# Substitutions in a nanobody modelled against Sulfurospirillum cytochrome c

The target is cytochrome c from Sulfurospirillum.

Target sequence: MKRFQITMILASLSLVYSLNAAEEIEKINAVVMLNMENGLANIQKGFLYNNMKLVQDGIEQVEKENSTYDNRNAIKAFLPEGKKQMENLAFISSKRIDNAAKEMKYYLSVQQPRKAFSAFSDIVNACTDCHTLVRGW

Starting nanobody, numbered sequentially along the chain: QLQLVESGGGLVQPGGSLRLSCEASGFTVSTYLMGWYRQAPGKQRELVAFIFPNGATYYADSVKGRFTISRDNAKNTVYLQMNSLRPEDTAIYYCAAYDLSGGTPSSYWGKGTPVTVSS

A model of the two together, with the target as the first chain:
């Protein structure tokens, strides 16, 4: 009876019980970060091969992925358990990325690709700054 | 009381389409990270698609281009549109919701809806 009740209760009551999701959220964050890497790689490749469409596509991908970190509660949930207090730093890094992506788009629209490339380095610096502190360099 | 109720599963031929629905009660779907998982018999549960509160969507490589996750905030419902279905898509599909607001994430799960793609 208890085994069948637990099975049916879990199937029918999974809607009422809250479970710790930390490991699943870490896997979801890894997917977001991989997509961010792909966006950054496309920006770099676009500049190296003079493919401005690929640069634009990469910027849009970076902006899309970075929007995942646009509020403090989401950032805090994605931070490692021992690093939750770093939510303000991660939020500031996310804002740096967003601002630099906007600068890249502006400079491309006014045909100043060298300034757009300088803003790209700011994106990479923001990523590194957050990762150094969160990952414990 | 938080609840997720999936519907829309069934038997479909290869190449066909189904739309799964996940109706939520006790919370607003636009404030949670919502997702679809699937588990085939004898296999581990795998992530299929998810949608963030800001609307950003993500897909497993095996379904990218064929499946679309969406939500209707007025009906407090999340959808999975499944096109070009294949026999390997046969599984029980689960809706999941993740509450990120407290800093320590919590998850809620539906009971699942079975999908069978007959070859």
């Amino acid at each position: 009876m208890k085994r069948f009740q637990i099975t049916m209760i879990l199937a029918s009551l999974s809607l009422v019980y809250s479970l710790n999701a930390a490991e699943e959220i870490e896997k979801i964050n890894a997917v977001v970060m991989l997509n961010m890497e792909n966006g950054l790689a496309n920006i770099q490749k676009g500049f190296l091969y003079n493919n401005m469409k690929l640069v634009q596509d990469g910027i849009e991908q970076v902006e899309k992925e970075n929007s995942t970190y646009d509020n403090r509660n989401a950032i805090k949930a994605f931070l490692p358990e021992g690093k939750k207090q770093m939510e303000n730093l991660a939020f500031i890094s996310s804002k740096r990325i967003d601002n630099a992506a906007k600068e890249m788009k502006y400079y491309l629209s006014v045909q100043q690709p060298r300034k757009a490339f300088s803003a790209f380095s700011d994106i990479v610096n923001a990523c590194t700054d957050c990762h150094t502190l969160v990952r414990g360099w | 009381q938080l609840q997720l109720v999936e519907s829309g599963g069934g038997l479909v031929q290869p190449g066909g389409s189904l739309r799964l629905s996940c109706e939520a009660s006790g919370f607003t779907v636009s404030t949670y990270l919502m997702g679809w998982y699937r588990q085939a018999p004898g296999k581990q549960r795998e992530l299929v698609a998810f949608i963030f509160p800001n609307g950003a969507t993500y897909y497993a490589d095996s379904v990218k281009g064929r499946f679309t996750i969406s939500r209707d905030n007025a009906k407090n419902t999340v959808y999975l549109q499944m096109n070009s279905l294949r026999p390997e898509d046969t599984a029980i599909y689960y809706c999941a919701a993740y509450d990120l607001s407290g800093g320590t994430p919590s998850s809620y799960w539906g009971k699942g809806t079975p999908v069978t793609v007959s070859s």

Every structure and every verdict on binding here comes from prediction rather than measurement.

## Trial 1: N54->D

The substitution N54->D, in CDR2, ranks worse than the starting design. The asparagine hydrogen-bonds to target S67, including its backbone, whereas the aspartate variant cannot be placed reliably on the target. Aspartate has nearly the same shape but is charged and cannot donate a side-chain hydrogen bond, and either difference could be responsible.

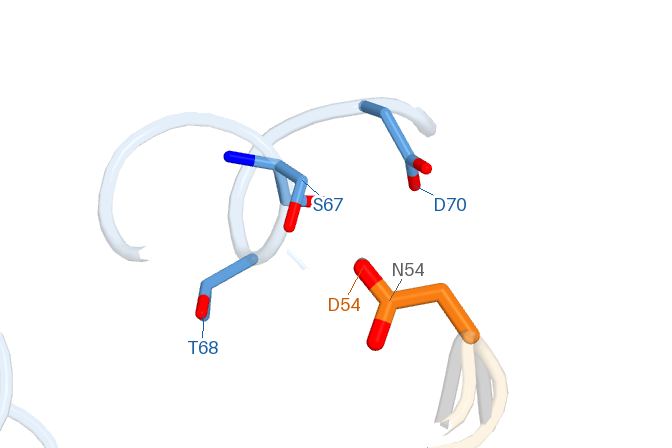
N54->D overlaid on the earlier pose near target S67, T68 and D70, with the old side chain gray, the new one orange and target residues blue. Here and below, any dashes link polar atoms that lie close in one sampled model; only those that persist from model to model count as bonds in the text.

## Trial 2: L100->S

In CDR3, L100->S is computed to be unfavorable. The leucine rests against target I25, A74 and A77, a nonpolar patch of helical surface. With serine, no convincing complex emerges, probably because a short polar side chain covers that patch poorly.

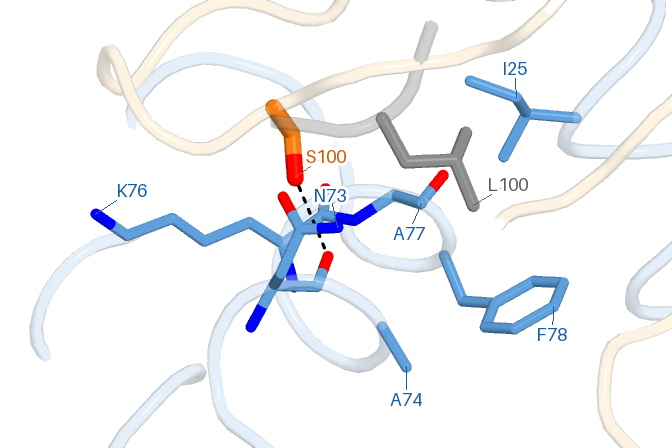
L100->S with target I25, A74, A77 and their neighbors.

## Trial 3: G103->Y

With G103->Y, also in CDR3, the modelled interface deteriorates. The glycine backbone hydrogen-bonds to K84 in a target loop, and the tyrosine variant has no dependable binding geometry. Glycine may permit a backbone shape that tyrosine resists, or there may simply be no room for a ring.

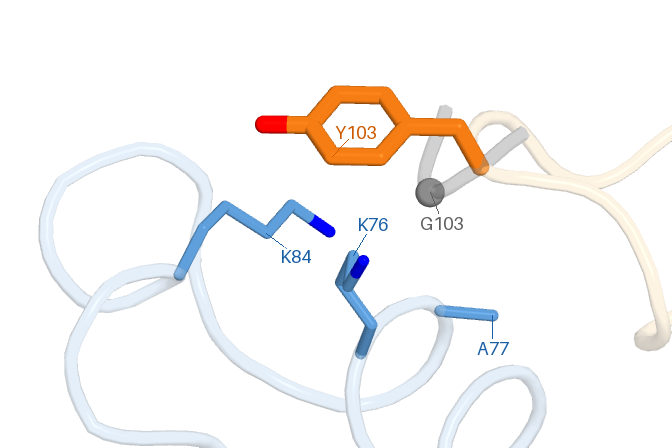
G103->Y beside target K76, A77 and K84.

## Trial 4: P105->A

The CDR3 substitution P105->A is predicted to impair binding. Proline lies against target I25, while the position of the alanine variant is uncertain. Proline offers a nonpolar ring and also restrains the backbone, so the cost could lie in packing, loop shape or both.

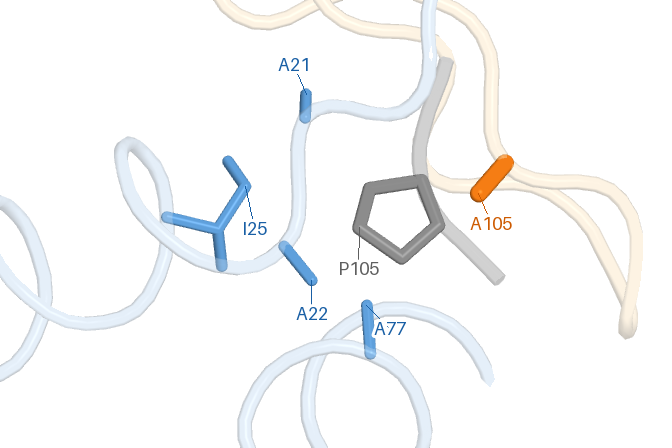
P105->A superposed on the earlier pose, with target A21, A22, I25 and A77.

## Trial 5: P105->R

At the same position, P105->R ranks worse. A long, charged side chain replaces the ring that meets target I25, and the prediction settles on no trustworthy arrangement. Since small and large replacements both lose, the likely preference is for something particular to proline.

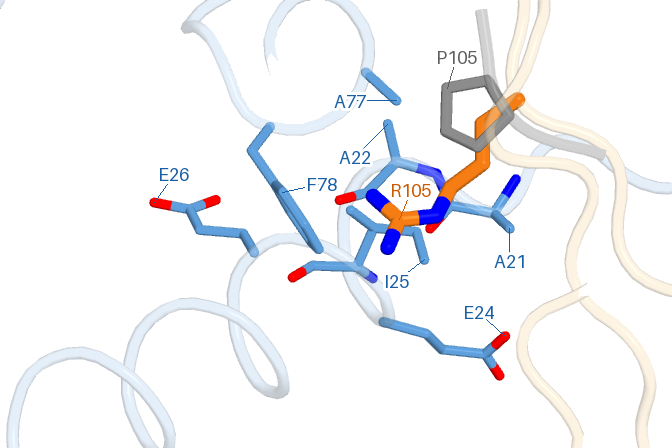
P105->R laid onto the earlier pose, with target residues including E24, I25, E26 and A77.

## Trial 6: S107->I

Toward the end of CDR3, S107->I is computed to be unfavorable. Serine sits against target A21, and the isoleucine variant is too uncertainly placed for its contacts to be read. A branched side chain may be too bulky here, even opposite a nonpolar residue. The starting design remains the incumbent.

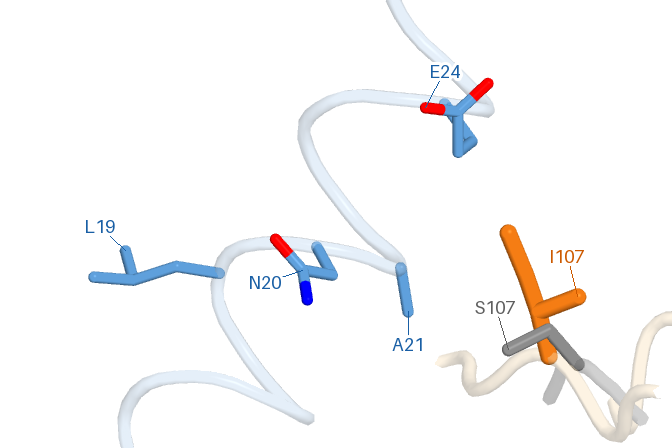
S107->I near target L19, N20, A21 and E24.

## Trial 7: Y58->N

With Y58->N, in CDR2, the modelled interface improves greatly. Tyrosine lies against target V32 and E65 and hydrogen-bonds to E65 and T68. Asparagine keeps a bond to target E65 and forms one to N35, while binder F50 picks up contact with target V32.

My reading is that the compact amide, which can both donate and accept hydrogen bonds, suits these polar partners and lets the neighboring hydrophobic surfaces settle together. This variant becomes the incumbent.

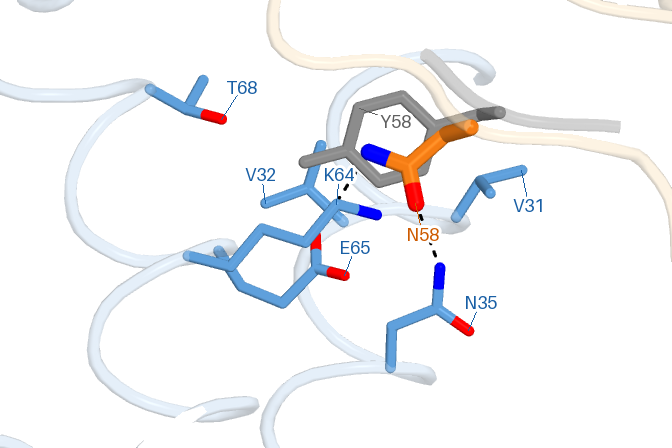
Y58->N among target V31, V32, N35, K64, E65 and T68.

## Trial 8: F50->I

The CDR2 substitution F50->I ranks worse than the new incumbent. Phenylalanine spans I28, V31 and V32 on a target helix, but isoleucine reaches only I28. Both side chains are hydrophobic, which suggests that the reach and breadth of the ring are what count.

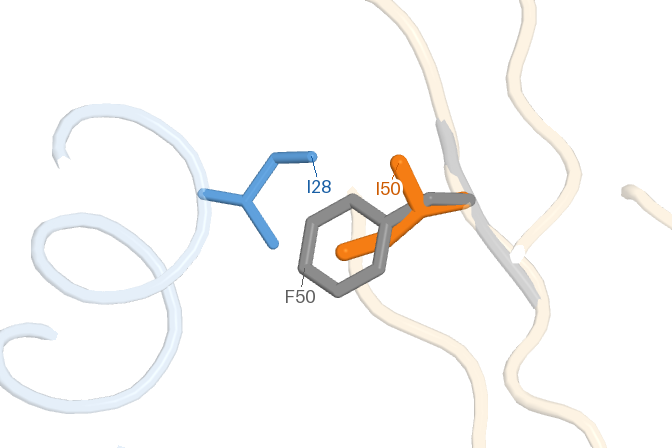
F50->I beside target I28, with the old binder laid onto the new pose.

## Trial 9: F52->Y

Nearby in CDR2, F52->Y is predicted to impair binding severely. Phenylalanine contacts target I28, V32, T68 and F78. Tyrosine retains T68 and F78 and adds a hydrogen bond to T68, but gives up I28 and V32. The only chemical difference is a hydroxyl, and fitting it into this largely nonpolar site may cost more than the new bond repays.

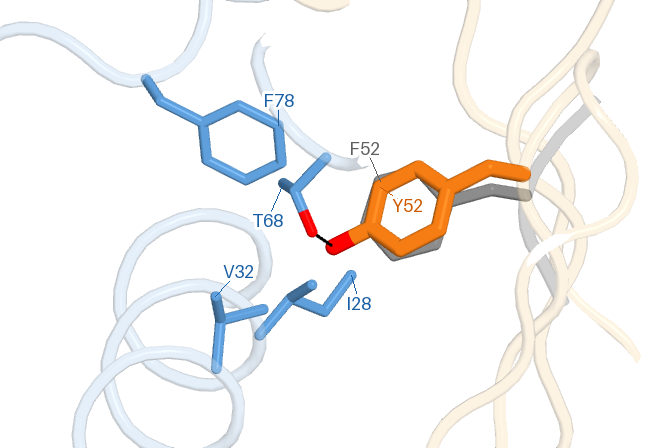
F52->Y with target I28, V32, T68 and F78.

## Trial 10: L33->I

In CDR1, L33->I ranks far worse. Leucine sits against target I28, whereas isoleucine only grazes I28 and F78. These side chains are isomers, so shape is the likely issue: moving the branch next to the backbone seems to take bulk away from where the target needs it.

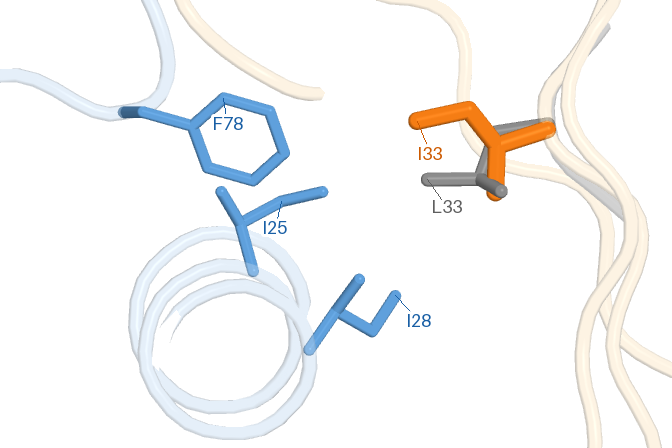
L33->I facing target I25, I28 and F78.

## Trial 11: F52->I

Back in CDR2, F52->I leaves the ranking essentially unchanged. Of the ring's contacts with target I28, V32, T68 and F78, isoleucine preserves only T68. An aromatic residue therefore appears dispensable, and losing I28 and V32 cannot by itself explain the tyrosine result. The incumbent keeps F52.

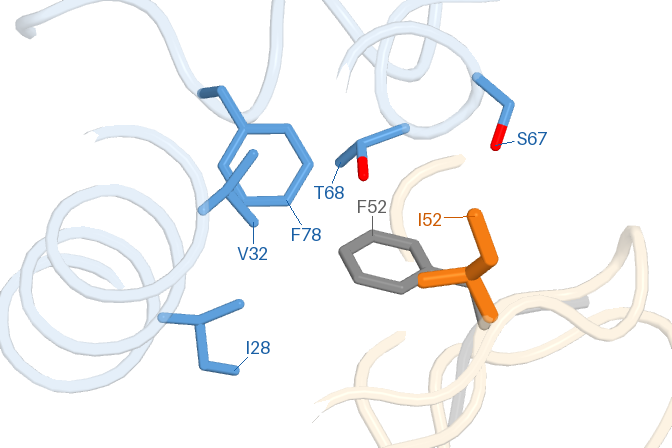
F52->I surrounded by target I28, V32, S67, T68 and F78.

## Trial 12: F52->M

At the same site, F52->M is computed to be favorable. Methionine lies against target T68 and F78, without the contacts that phenylalanine makes to I28 and V32. The contacts alone do not explain the gain, though a flexible, unbranched nonpolar chain may fit with less strain. M52 joins N58 in the incumbent.

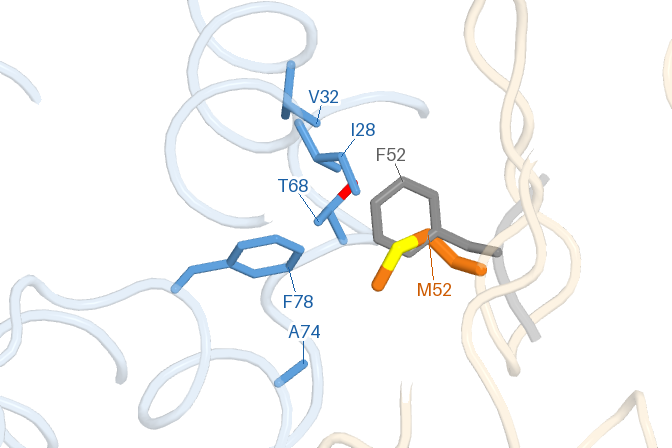
F52->M with target I28, V32, T68, A74 and F78.

## Trial 13: L33->Y

With L33->Y, in CDR1, the modelled interface deteriorates sharply. Leucine supplies contact with target I28, and the tyrosine variant yields no credible docking. The large, polar-tipped ring may crowd the site. Together with the isoleucine result, this points to a narrow tolerance for shape at binder position 33.

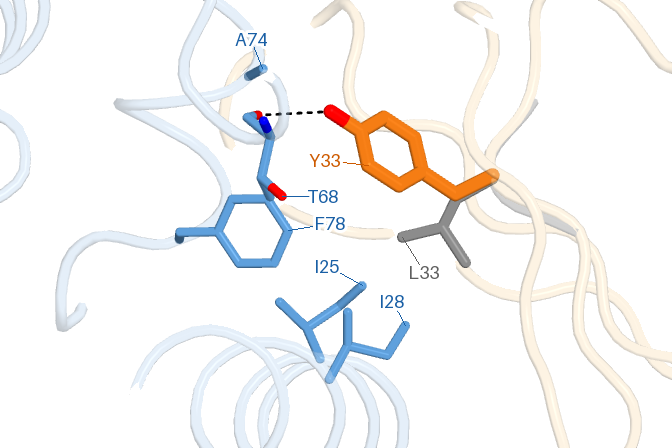
L33->Y near target I25, I28, T68, A74 and F78.

## Trial 14: L100->Q

The CDR3 substitution L100->Q ranks far worse. In the incumbent, leucine covers target A74 and A77; with glutamine, the binder's placement becomes unreliable. Glutamine has the length that serine lacks, so the common problem is plausibly polarity against the alanine methyl groups.

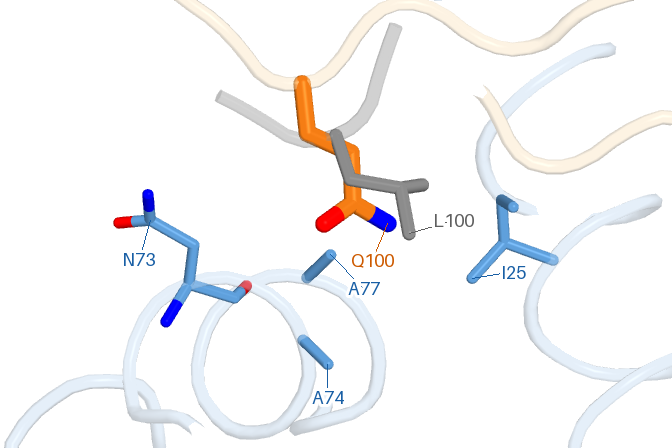
L100->Q overlaid on the earlier pose, with target I25, N73, A74 and A77.

## Trial 15: Y98->R

Also in CDR3, Y98->R is computed to be strongly unfavorable. Tyrosine hydrogen-bonds to target E24 and lies across E24, I25 and I28. Arginine could in principle pair with the glutamate, but no well-defined complex supports that idea. It is probably a poor stand-in for an aromatic face over the isoleucines.

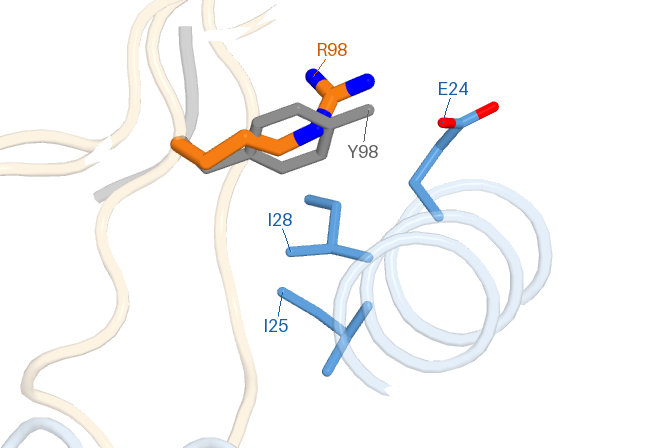
Y98->R opposite target E24, I25 and I28.

## Trial 16: A56->V

In CDR2, A56->V is predicted to improve binding. Alanine only brushes target K64 and S67, while valine makes proper contact with S67. Its extra methyl groups appear to fill a small gap beside the helix. V56 is carried forward with M52 and N58.

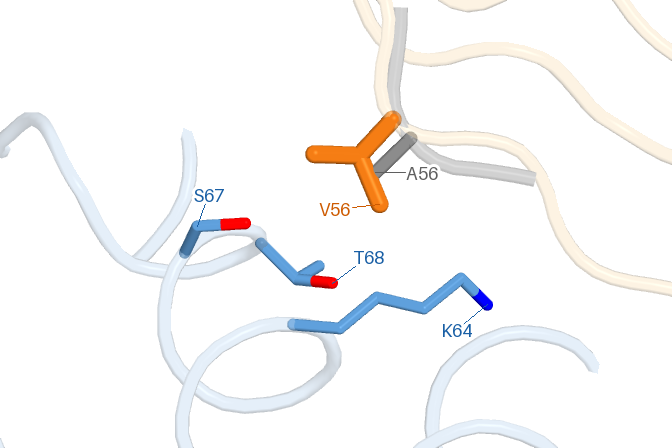
A56->V alongside target K64, S67 and T68.

## Trial 17: N58->Y

Restoring the original CDR2 residue with N58->Y ranks far worse. Asparagine touches target V31 and hydrogen-bonds to N35 and E65, and tyrosine retains only the V31 contact. Elsewhere, binder L47 loses target I28, and binder F50 loses V31 and V32. In exchange, binder R45 gains a salt bridge to target E24, and binder L100 reaches target I25.

Such scattered changes suggest that the larger ring shifts the whole nanobody, with the new contacts failing to make up for the old. The incumbent keeps N58.

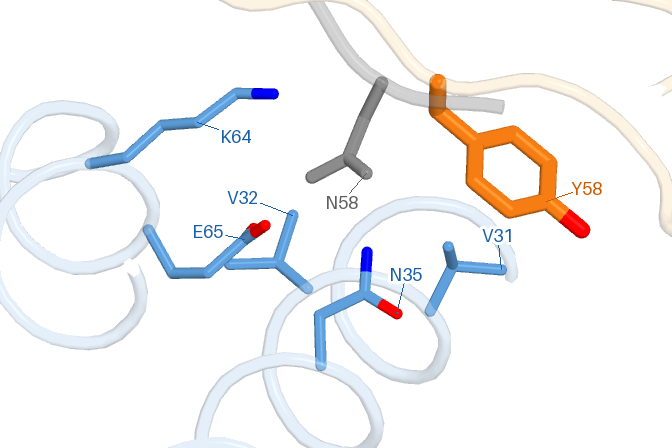
N58->Y among target V31, V32, N35, K64 and E65.

## The best design: F52->M/A56->V/Y58->N

The best design overall comes from trial 16 and carries F52->M/A56->V/Y58->N. It ranks far better than the start, and its interface is predicted with confidence.

Final sequence: QLQLVESGGGLVQPGGSLRLSCEASGFTVSTYLMGWYRQAPGKQRELVAFIMPNGVTNYADSVKGRFTISRDNAKNTVYLQMNSLRPEDTAIYYCAAYDLSGGTPSSYWGKGTPVTVSS

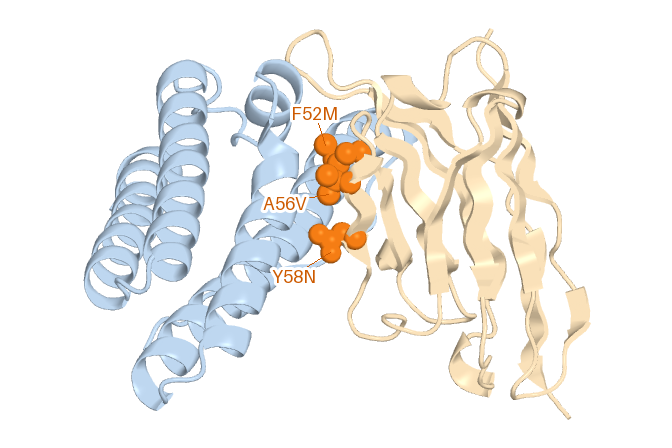
The whole final complex, with the target pale blue, the binder pale orange and the side chains from F52->M/A56->V/Y58->N as orange spheres.

## What this target wants from a binder

The predictions favor well-fitted nonpolar cover over the target's helices. Target I28 is central, meeting binder L33, L47, F50 and Y98. Among the residues compared, the binder does best with leucine at 33, phenylalanine at 50 to extend over target V31 and V32, and tyrosine at 98 to lie across target E24 and I25. Binder L100 covers target A74 and A77, and P105 meets target I25 and A77. At binder position 52, facing target T68 and F78, flexible methionine is preferred, with phenylalanine and isoleucine about level behind it.

Beside that surface, the models favor compact side chains. The largest gain comes from asparagine at binder position 58, bonding to target N35 and E65. A neutral amide also suits position 54, which in the final model bonds to the target's S67 backbone and to D70, and valine at 56 adds packing against S67. Further hydrogen bonds link binder Y37 to target E24, the binder T57 backbone to target K64, and the binder's own K64 to target N35, although no trial tests them.

The predictions disfavor polar residues at binder position 100, tyrosine at 33, 52 or 58, isoleucine at 33 or 50, and the charged replacements tried at 54, 98 and 105. In the starting design, they also disfavor trimming P105 or adding bulk at G103 or S107. Even a conservative-looking substitution can carry a large computed cost here, and an added hydrogen bond or salt bridge does not ensure a better-ranked design.